# Editing a minibinder against a Streptomyces family I36 peptidase inhibitor

The target was a Streptomyces protein of peptidase inhibitor family I36.

Target sequence: MRGHRLVQRLSATGAAVLATVAIGALSAPPAAAAPTDCQPGWFCLWDDSSYRGRFLGTPAQNVSNIGSHMNDLTTSYWNRTNQWITVYYDSGYRGCLFAIPPGGSDAAVDPHLNDRVTSFAVGQWC

Starting binder sequence: MTLEELLYLYEERGYTVEIDKENGIITVISPYDYDDDVTVVSNEENISEEAYEFLKKKLKKILAQ

Computed backbone of the complex, before any changes:
């Protein structure tokens, strides 16, 4: 593992706070950073609420396993595609959890359903 | 710049890069804060231009901090 500058970490912490100050909306900016990672036409997942944390983004396509880095961690999502996306409990599109309409988003997936996504597919399958 | 060169630049800054060519997944993992972790899924056959451009844009933001 190559080291990183610890001084940069401290500066990044301060910069994150300052990045929200520029225009008289000092109280509201955190949400803007997460949505900008989700590109137009993508389906996006985050491991924390309110579109924060670890990020997975993709054009509309089937993904049979989202990988151990994102598996069982999804807490918010945004479907910026023009298609339905169905999410599943197991890899290989098994164990249908719920379907997300085009444009659909949720900043805090229901605890009974969040942290359970392992695969997803284009279409409304449940 | 090639995808290989781009990923090497991430590694030079201490990020761990994982590639799953079978699923078309590129994962870039921060050693400092999991909030900077990035997983980008490309098409099933190869790494997409959208994934490359996203990672390139994100690296530029990191370097500008």
């Amino acid at each position: 593992m190559r080291g990183h500058r610890l001084v940069q970490r401290l500066s990044a912490t301060g910069a994150a706070v300052l990045a929200t100050v520029a225009i008289g909306a000092l109280s509201a900016p955190p949400a803007a950073a997460a949505p900008t990672d989700c590109q137009p036409g993508w389906f996006c997942l985050w491991d924390d609420s309110s579109y924060r944390g670890r990020f997975l983004g993709t054009p509309a396509q089937n993904v049979s396993n989202i990988g151990s880095h994102m598996n069982d961690l999804t807490t918010s999502y945004w479907n910026r595609t023009n298609q339905w996306i169905t999410v599943y409990y197991d890899s290989g599109y098994r164990g249908c959890l719920f379907a997300i309409p085009p444009g659909g988003s949720d900043a805090a997936v229901d605890p009974h359903l969040n942290d359970r996504v392992t695969s997803f597919a284009v279409g409304q399958w449940c | 710049m090639t995808l290989e060169e781009l990923l090497y630049l991430y590694e030079e800054r201490g990020y761990t890069v994982e590639i799953d060519k079978e699923n078309g997944i590129i994962t870039v993992i921060s050693p400092y804060d999991y909030d900077d972790d990035v997983t980008v899924v490309s098409n099933e056959e190869n790494i997409s231009e959208e994934a490359y451009e996203f990672l390139k844009k994100k690296l530029k933001k990191i370097l500008a901090q």

All structures and binding effects described here were predicted by computation, and none was measured.

## Step 1: E44Q

Binder Glu44, a loop residue that only grazed target Gln61, was replaced by its neutral counterpart, glutamine. The variant ranked level with the starting design, which remained the parent, the best design so far and the basis for the next edit. Gln44 made no lasting contact, although binder Asn23 now lay against target Asn65. The charge seemed to matter little in this setting.

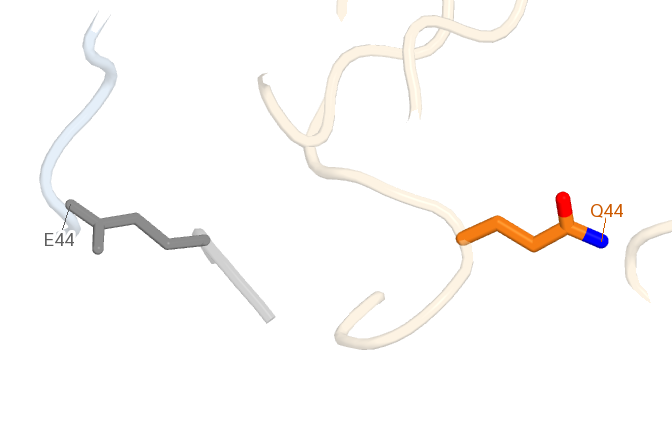
E44Q with the old binder laid onto the new pose, the old side chain gray and the new one orange; target residues, blue in close-ups, are too distant to be drawn here. The close-ups each come from a single predicted structure, whose polar contacts are dashed; the discussion ignores those that don't recur across predictions.

## Step 2: I25L

In the binder's second strand, Ile25 rested against target Ile66 and was changed to leucine. This edit was expected to enhance affinity greatly and was carried forward.

Leu25 kept the same partner. Elsewhere, binder Asn23, Val38 and Val41 gained contacts with target Asn65, Phe55 and Gln61, respectively, while binder Lys58 lost its salt bridge to target Asp37. Leucine branches one carbon farther from the backbone than isoleucine, and that shape may have let the surrounding surfaces fit together better.

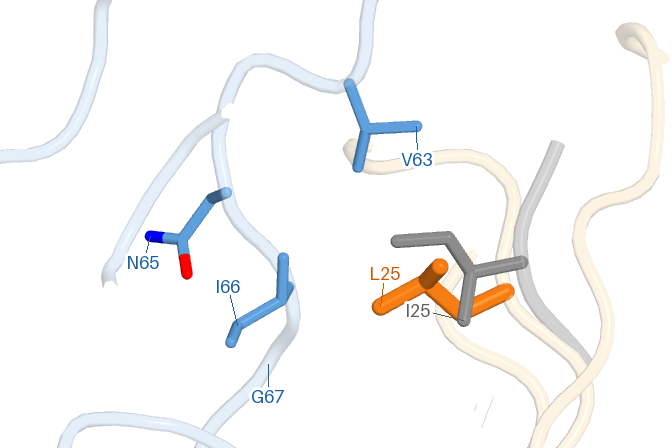
I25L beside target Val63, Asn65, Ile66 and Gly67.

## Step 3: V41E

Glutamate replaced binder Val41, a loop residue nestled against target Thr58, Gln61 and Val63. The calculation strongly disfavored the edit, so valine stayed. Glu41 made a backbone hydrogen bond with target Gly57 and touched Thr58 and Pro59, but no longer Gln61 or Val63. A long, charged side chain was probably a poor match for a partly nonpolar site that compact valine had filled.

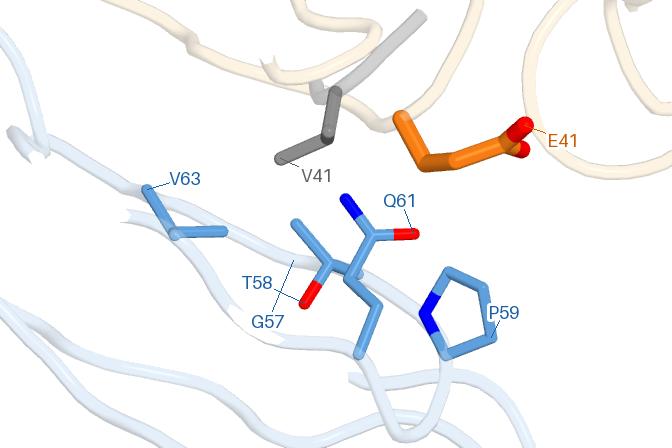
V41E with target Gly57, Thr58, Pro59, Gln61 and Val63.

## Step 4: F54R

Phe54, on the binder's second helix, lay against target Asp37, Gln39, Trp42 and Phe55. With arginine in its place, the design ranked far lower and was dropped. No reliable binding arrangement emerged, so new contacts could not be assigned. Arginine could in principle pair with the target's aspartate, but the phenyl ring's fit against two aromatic neighbors was probably worth more.

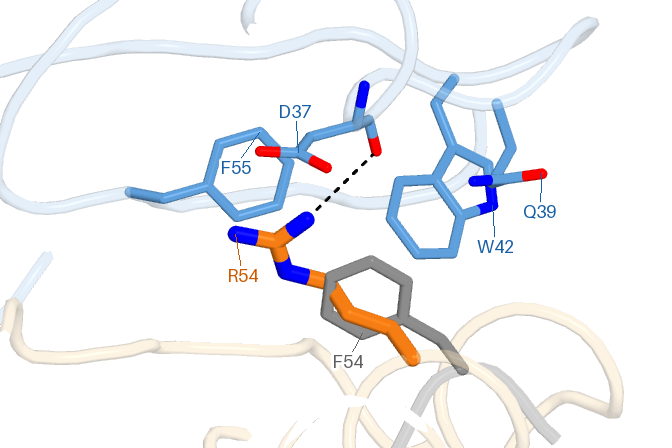
F54R among target Asp37, Gln39, Trp42 and Phe55.

## Step 5: V41Y

Binder Val41, in contact with target Thr58, Gln61 and Val63, was changed to tyrosine. Predicted binding was much weaker, and the parent was retained.

Tyr41 touched target Thr58, Pro59 and Gln61 and formed a backbone hydrogen bond with Gly57, but lost Val63. The binder shifted, and its Val38 came away from target Phe55. The ring was likely too large to occupy valine's place without displacing the neighboring strand.

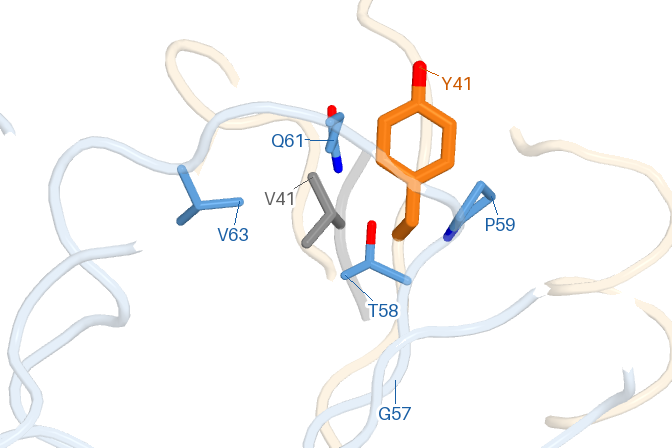
V41Y alongside target Gly57, Thr58, Pro59, Gln61 and Val63.

## Step 6: T27K, V40E and V41L

Three binder residues changed together. Thr27, in the second strand, touched target His69; Val40, in the third, skimmed target Trp42 and Gly57; and Val41 met target Thr58, Gln61 and Val63. The combination underperformed badly in silico and was discarded. It could not be placed on the target with confidence. New charges on the strands or extra length at position 41 might have disrupted the fit, but their effects could not be separated.

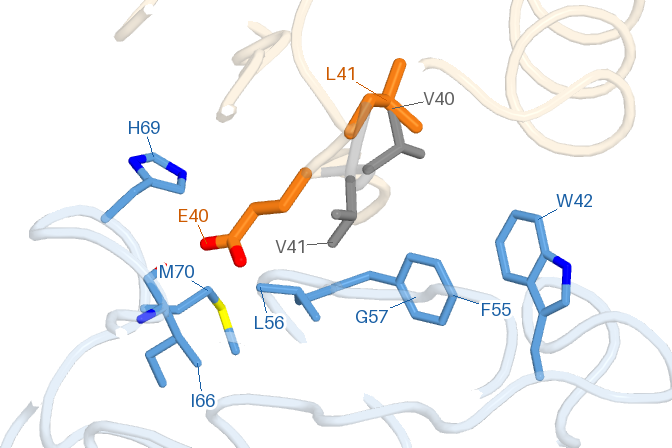
V40E and V41L laid onto the parent's pose, near target residues including Trp42, Phe55, Leu56 and Gly57.

## Step 7: N23A, D35E and A51L

This step edited two binder loop residues: Asn23, which touched target Asn65, and Asp35, which touched target Gly53 and hydrogen-bonded to its backbone. It also edited Ala51 in the second helix, which scarcely reached target Trp42. The variant ranked lower and was not kept.

Binder Ala23 only brushed its partner, and Glu35 kept its contact but not the hydrogen bond. Leu51 settled against target Trp42 and Pro59, and binder Lys58 regained its salt bridge to target Asp37. The loop losses may have outweighed these gains, though no single edit could be blamed.

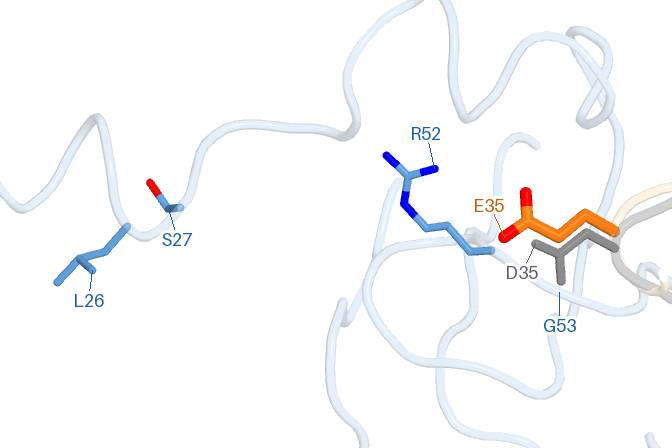
D35E near target Leu26, Ser27, Arg52 and Gly53.

## Step 8: A51Q

Binder Ala51, at the fringe of target Trp42, was now changed alone, to glutamine. The calculation favored this design, and it became the parent.

Gln51 lay against target Trp42, Thr58 and Pro59 and hydrogen-bonded to the backbone of Gly57. The pose shifted: binder Asp36 met target Gly53, while binder Asp35 lost its hydrogen bond there and binder Tyr34 left target Arg54. Glutamine probably helped by spanning a gap and offering a polar tip to the target's backbone.

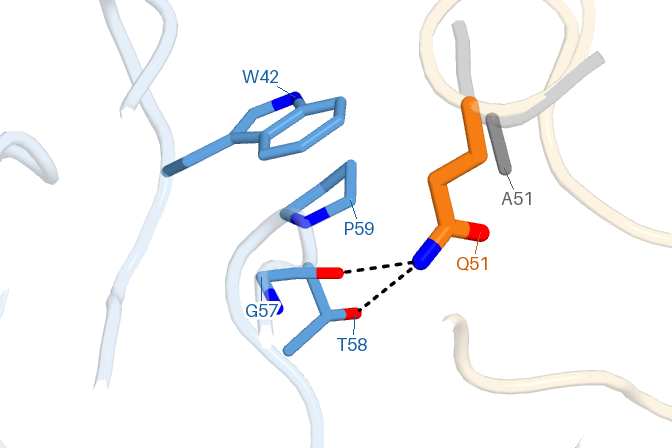
A51Q with target Trp42, Gly57, Thr58 and Pro59.

## Step 9: E50R

Glu50, in the binder's second helix, leaned on target Trp42, and arginine reversed its charge. The edit was expected to reduce affinity and was set aside. Arg50 still touched the tryptophan, in a shifted pose. Added bulk or positive charge may have been unwelcome, but the contacts did not explain the decline.

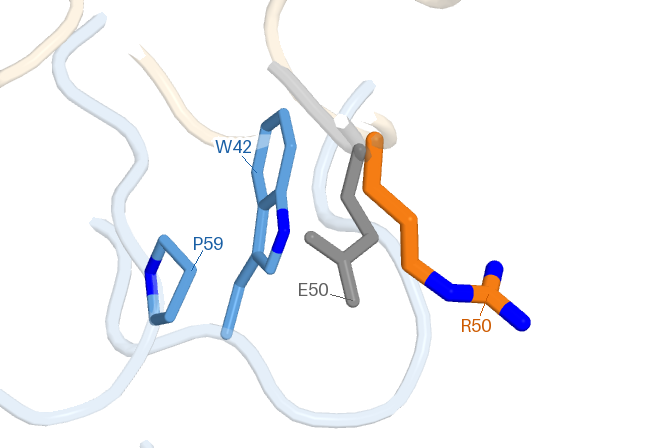
E50R beside target Trp42 and Pro59.

## Step 10: F54K

Lysine took the place of binder Phe54, whose partners were target Asp37, Gln39, Trp42 and Phe55. This variant ranked far below the parent, so phenylalanine remained. As with arginine, the prediction gave no trustworthy pose. Both results suggested that a flexible, positively charged chain could not stand in for a flat hydrophobic ring here.

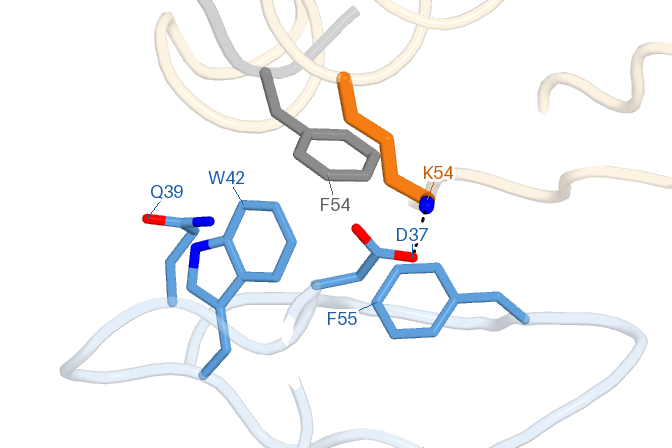
F54K among target Asp37, Gln39, Trp42 and Phe55.

## Step 11: Y34P

Binder Tyr34, a loop residue by now without a steady target partner, became proline. Predicted affinity was essentially unchanged, and the parent stayed.

Pro34 grazed target Gly53 and Arg54 as the pose moved. Binder Asp35 gained a salt bridge to target Arg52 and a hydrogen bond to the Gly53 backbone. However, binder Asp36 left that glycine, and binder Asp37 lost its salt bridge to target Arg54. These exchanges may have roughly canceled.

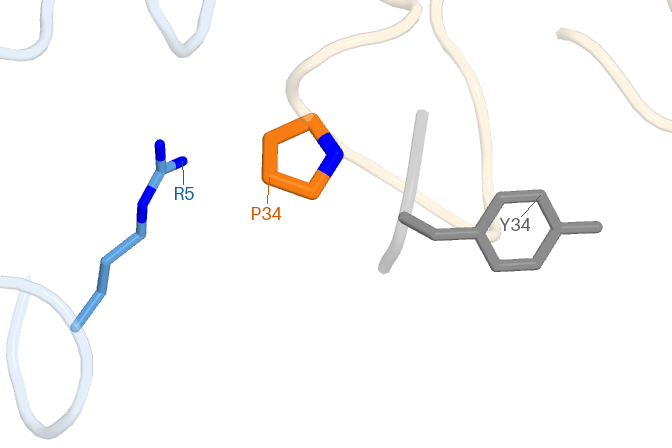
Y34P with the old binder laid onto the new pose and target Arg5 drawn.

## Step 12: E50I

Binder Glu50, still resting on target Trp42, was exchanged for isoleucine. The design underperformed in silico and went no further. Ile50 touched both Trp42 and Pro59 on the target, and the binder moved. Extra hydrophobic contact was evidently not enough; perhaps the branched side chain sat awkwardly between the helix and the target.

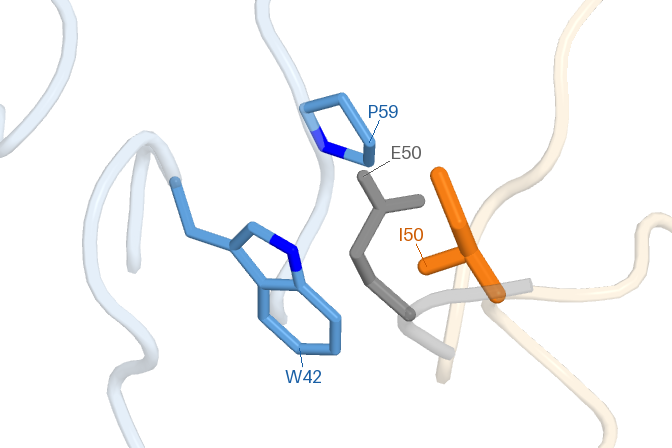
E50I next to target Trp42 and Pro59.

## Step 13: S42P, E50S and Q51E

Of the binder residues edited here, loop residue Ser42 had no persistent target contact, and Glu50 touched target Trp42. Gln51 met target Trp42, Thr58 and Pro59 and bonded to the Gly57 backbone. The variant was predicted to bind more tightly, and all three edits were carried forward.

Binder Pro42 also lacked a steady partner, while Ser50 both touched and hydrogen-bonded to target Trp42. Binder Glu51 stayed against target Trp42 and Pro59, with its hydrogen bond now going to Thr58. In the shifted pose, binder Val41 added contact with target Leu56 and a backbone hydrogen bond to target Gln61. Better polar pairing or a loop stiffened by proline could have contributed, but no edit was isolated.

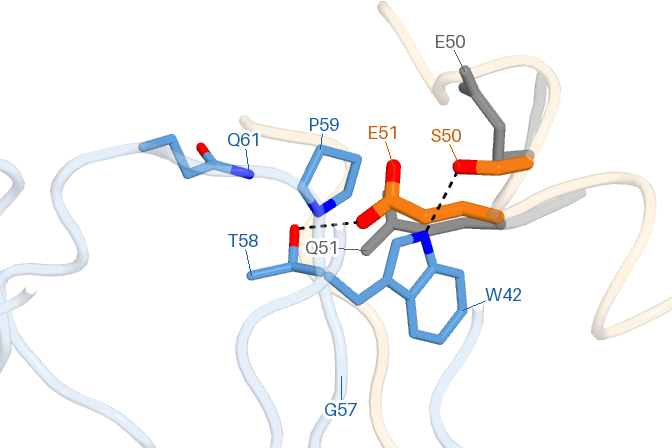
Q51E and E50S with target Trp42, Gly57, Thr58, Pro59 and Gln61.

## Step 14: V38S, S50E and E51A

Before these edits, Val38 in the binder's third strand lay against target Phe55. Binder Ser50 bonded to target Trp42, and binder Glu51 engaged target Trp42, Thr58 and Pro59. Together the edits were expected to reduce affinity sharply, and none was retained.

Binder Ser38 made a backbone hydrogen bond with target Phe55 but lacked valine's packing. Binder Glu50 kept only a hydrogen bond to the tryptophan, and Ala51 had no stable contact. Binder Val41 also lost its packing against target Leu56 and Gln61. The combined loss of close contact was the likely cause.

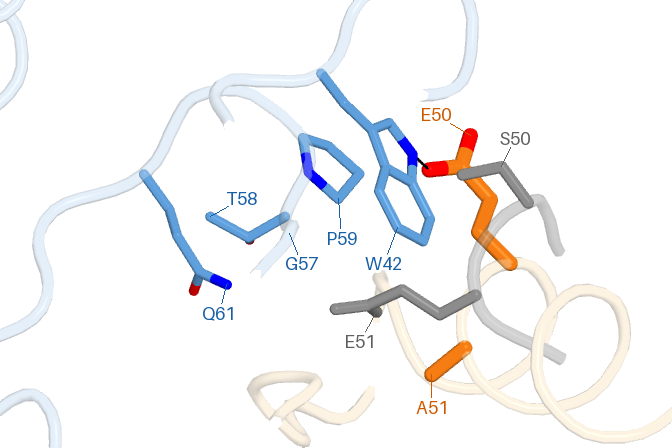
E51A and S50E with target Trp42, Gly57, Thr58, Pro59 and Gln61.

## Step 15: E44Q

Binder Glu44, which had no lasting target contact in the current parent, was again changed to glutamine. This time the calculation strongly disfavored the edit, and glutamate was kept.

Gln44 found no steady partner either, but the pose changed. Binder Asn23 moved from target Asn65 to Val63 and Ser64, binder Thr27 left target His69, and binder Asp37 lost its backbone hydrogen bond with target Phe55. Local contacts did not explain the movement. The contrast with step 1 showed that an edit's predicted effect could depend on the rest of the sequence.

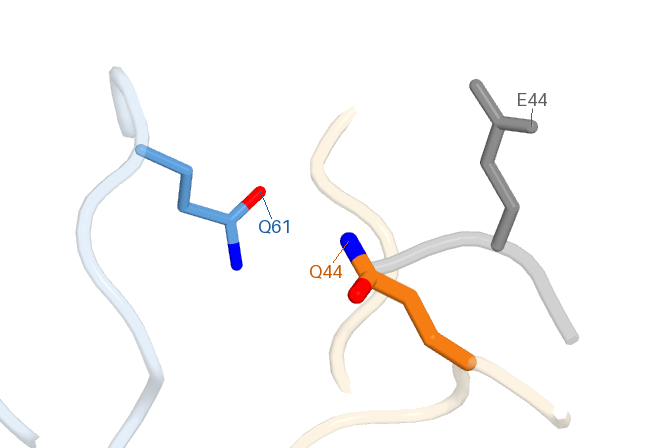
E44Q near target Gln61, with the old binder laid onto the new pose.

## Step 16: N43Y

Tyrosine replaced binder Asn43, a loop residue hydrogen-bonded to target Gln61. The two designs performed comparably in silico, leaving the parent in place. Tyr43 made no consistent contact, which suggested that the lost bond was worth little, as is common when water can substitute for a polar partner.

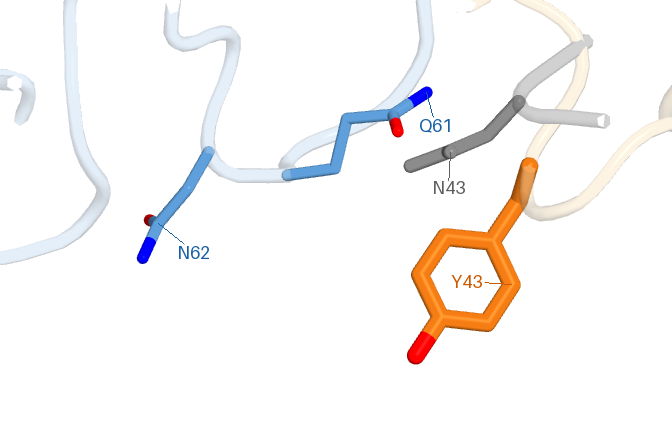
N43Y beside target Gln61 and Asn62.

## Step 17: K61R

Lys61, on the binder's second helix and without a regular target partner, became arginine. The ranking hardly moved, and the edit was not adopted. Arg61 was similarly unengaged, so exchanging one positive side chain for another probably left the interface much as it was.

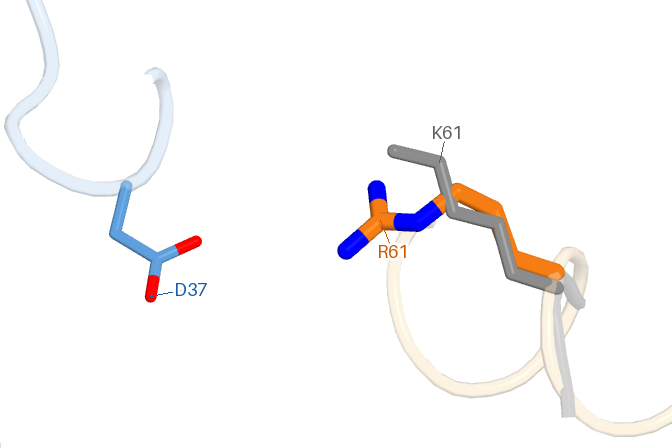
K61R with target Asp37.

## The final design

The best design came from step 13 and ranked far higher than the start. It carried I25L, S42P, E50S and A51E, the last by way of glutamine.

Final binder sequence: MTLEELLYLYEERGYTVEIDKENGLITVISPYDYDDDVTVVPNEENISESEYEFLKKKLKKILAQ

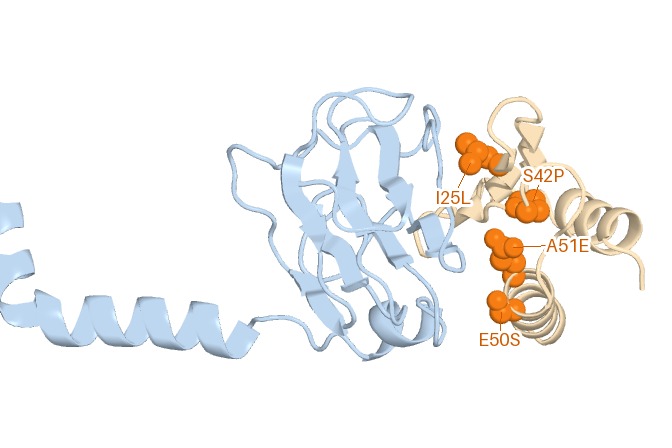
The final complex, with the target pale blue, the binder pale orange and side chains that differ from the start as orange spheres.

## What this target wanted from a binder

The predictions favored a binder whose Asp37 and Thr39 paired backbone to backbone with the target strand at Phe55 and Gly57, with that aspartate also forming a salt bridge to target Arg54. Well-fitted hydrophobic side chains surrounded this pairing. The clearest preferences were leucine at binder position 25 against target Ile66, compact valine at 41 against target Leu56, Thr58, Gln61 and Val63, and phenylalanine at 54 against target Trp42 and Phe55. Binder Val38 also covered target Phe55, and binder Thr27 and Ile29 met target His69, though none was edited alone.

Around target Trp42, the calculations favored a polar side chain at binder position 51 long enough to pack and hydrogen-bond. Glutamate there, serine at 50 and proline at 42 were supported only as a set.

The predictions argued against lysine or arginine at binder position 54, glutamate or tyrosine at 41, arginine or isoleucine at 50 and, in the final background, glutamine at 44. Positions 34, 43 and 61 tolerated the one edit each received. Added contacts alone did not guarantee tighter predicted binding, which seemed to depend on how well each side chain fitted the interface as a whole.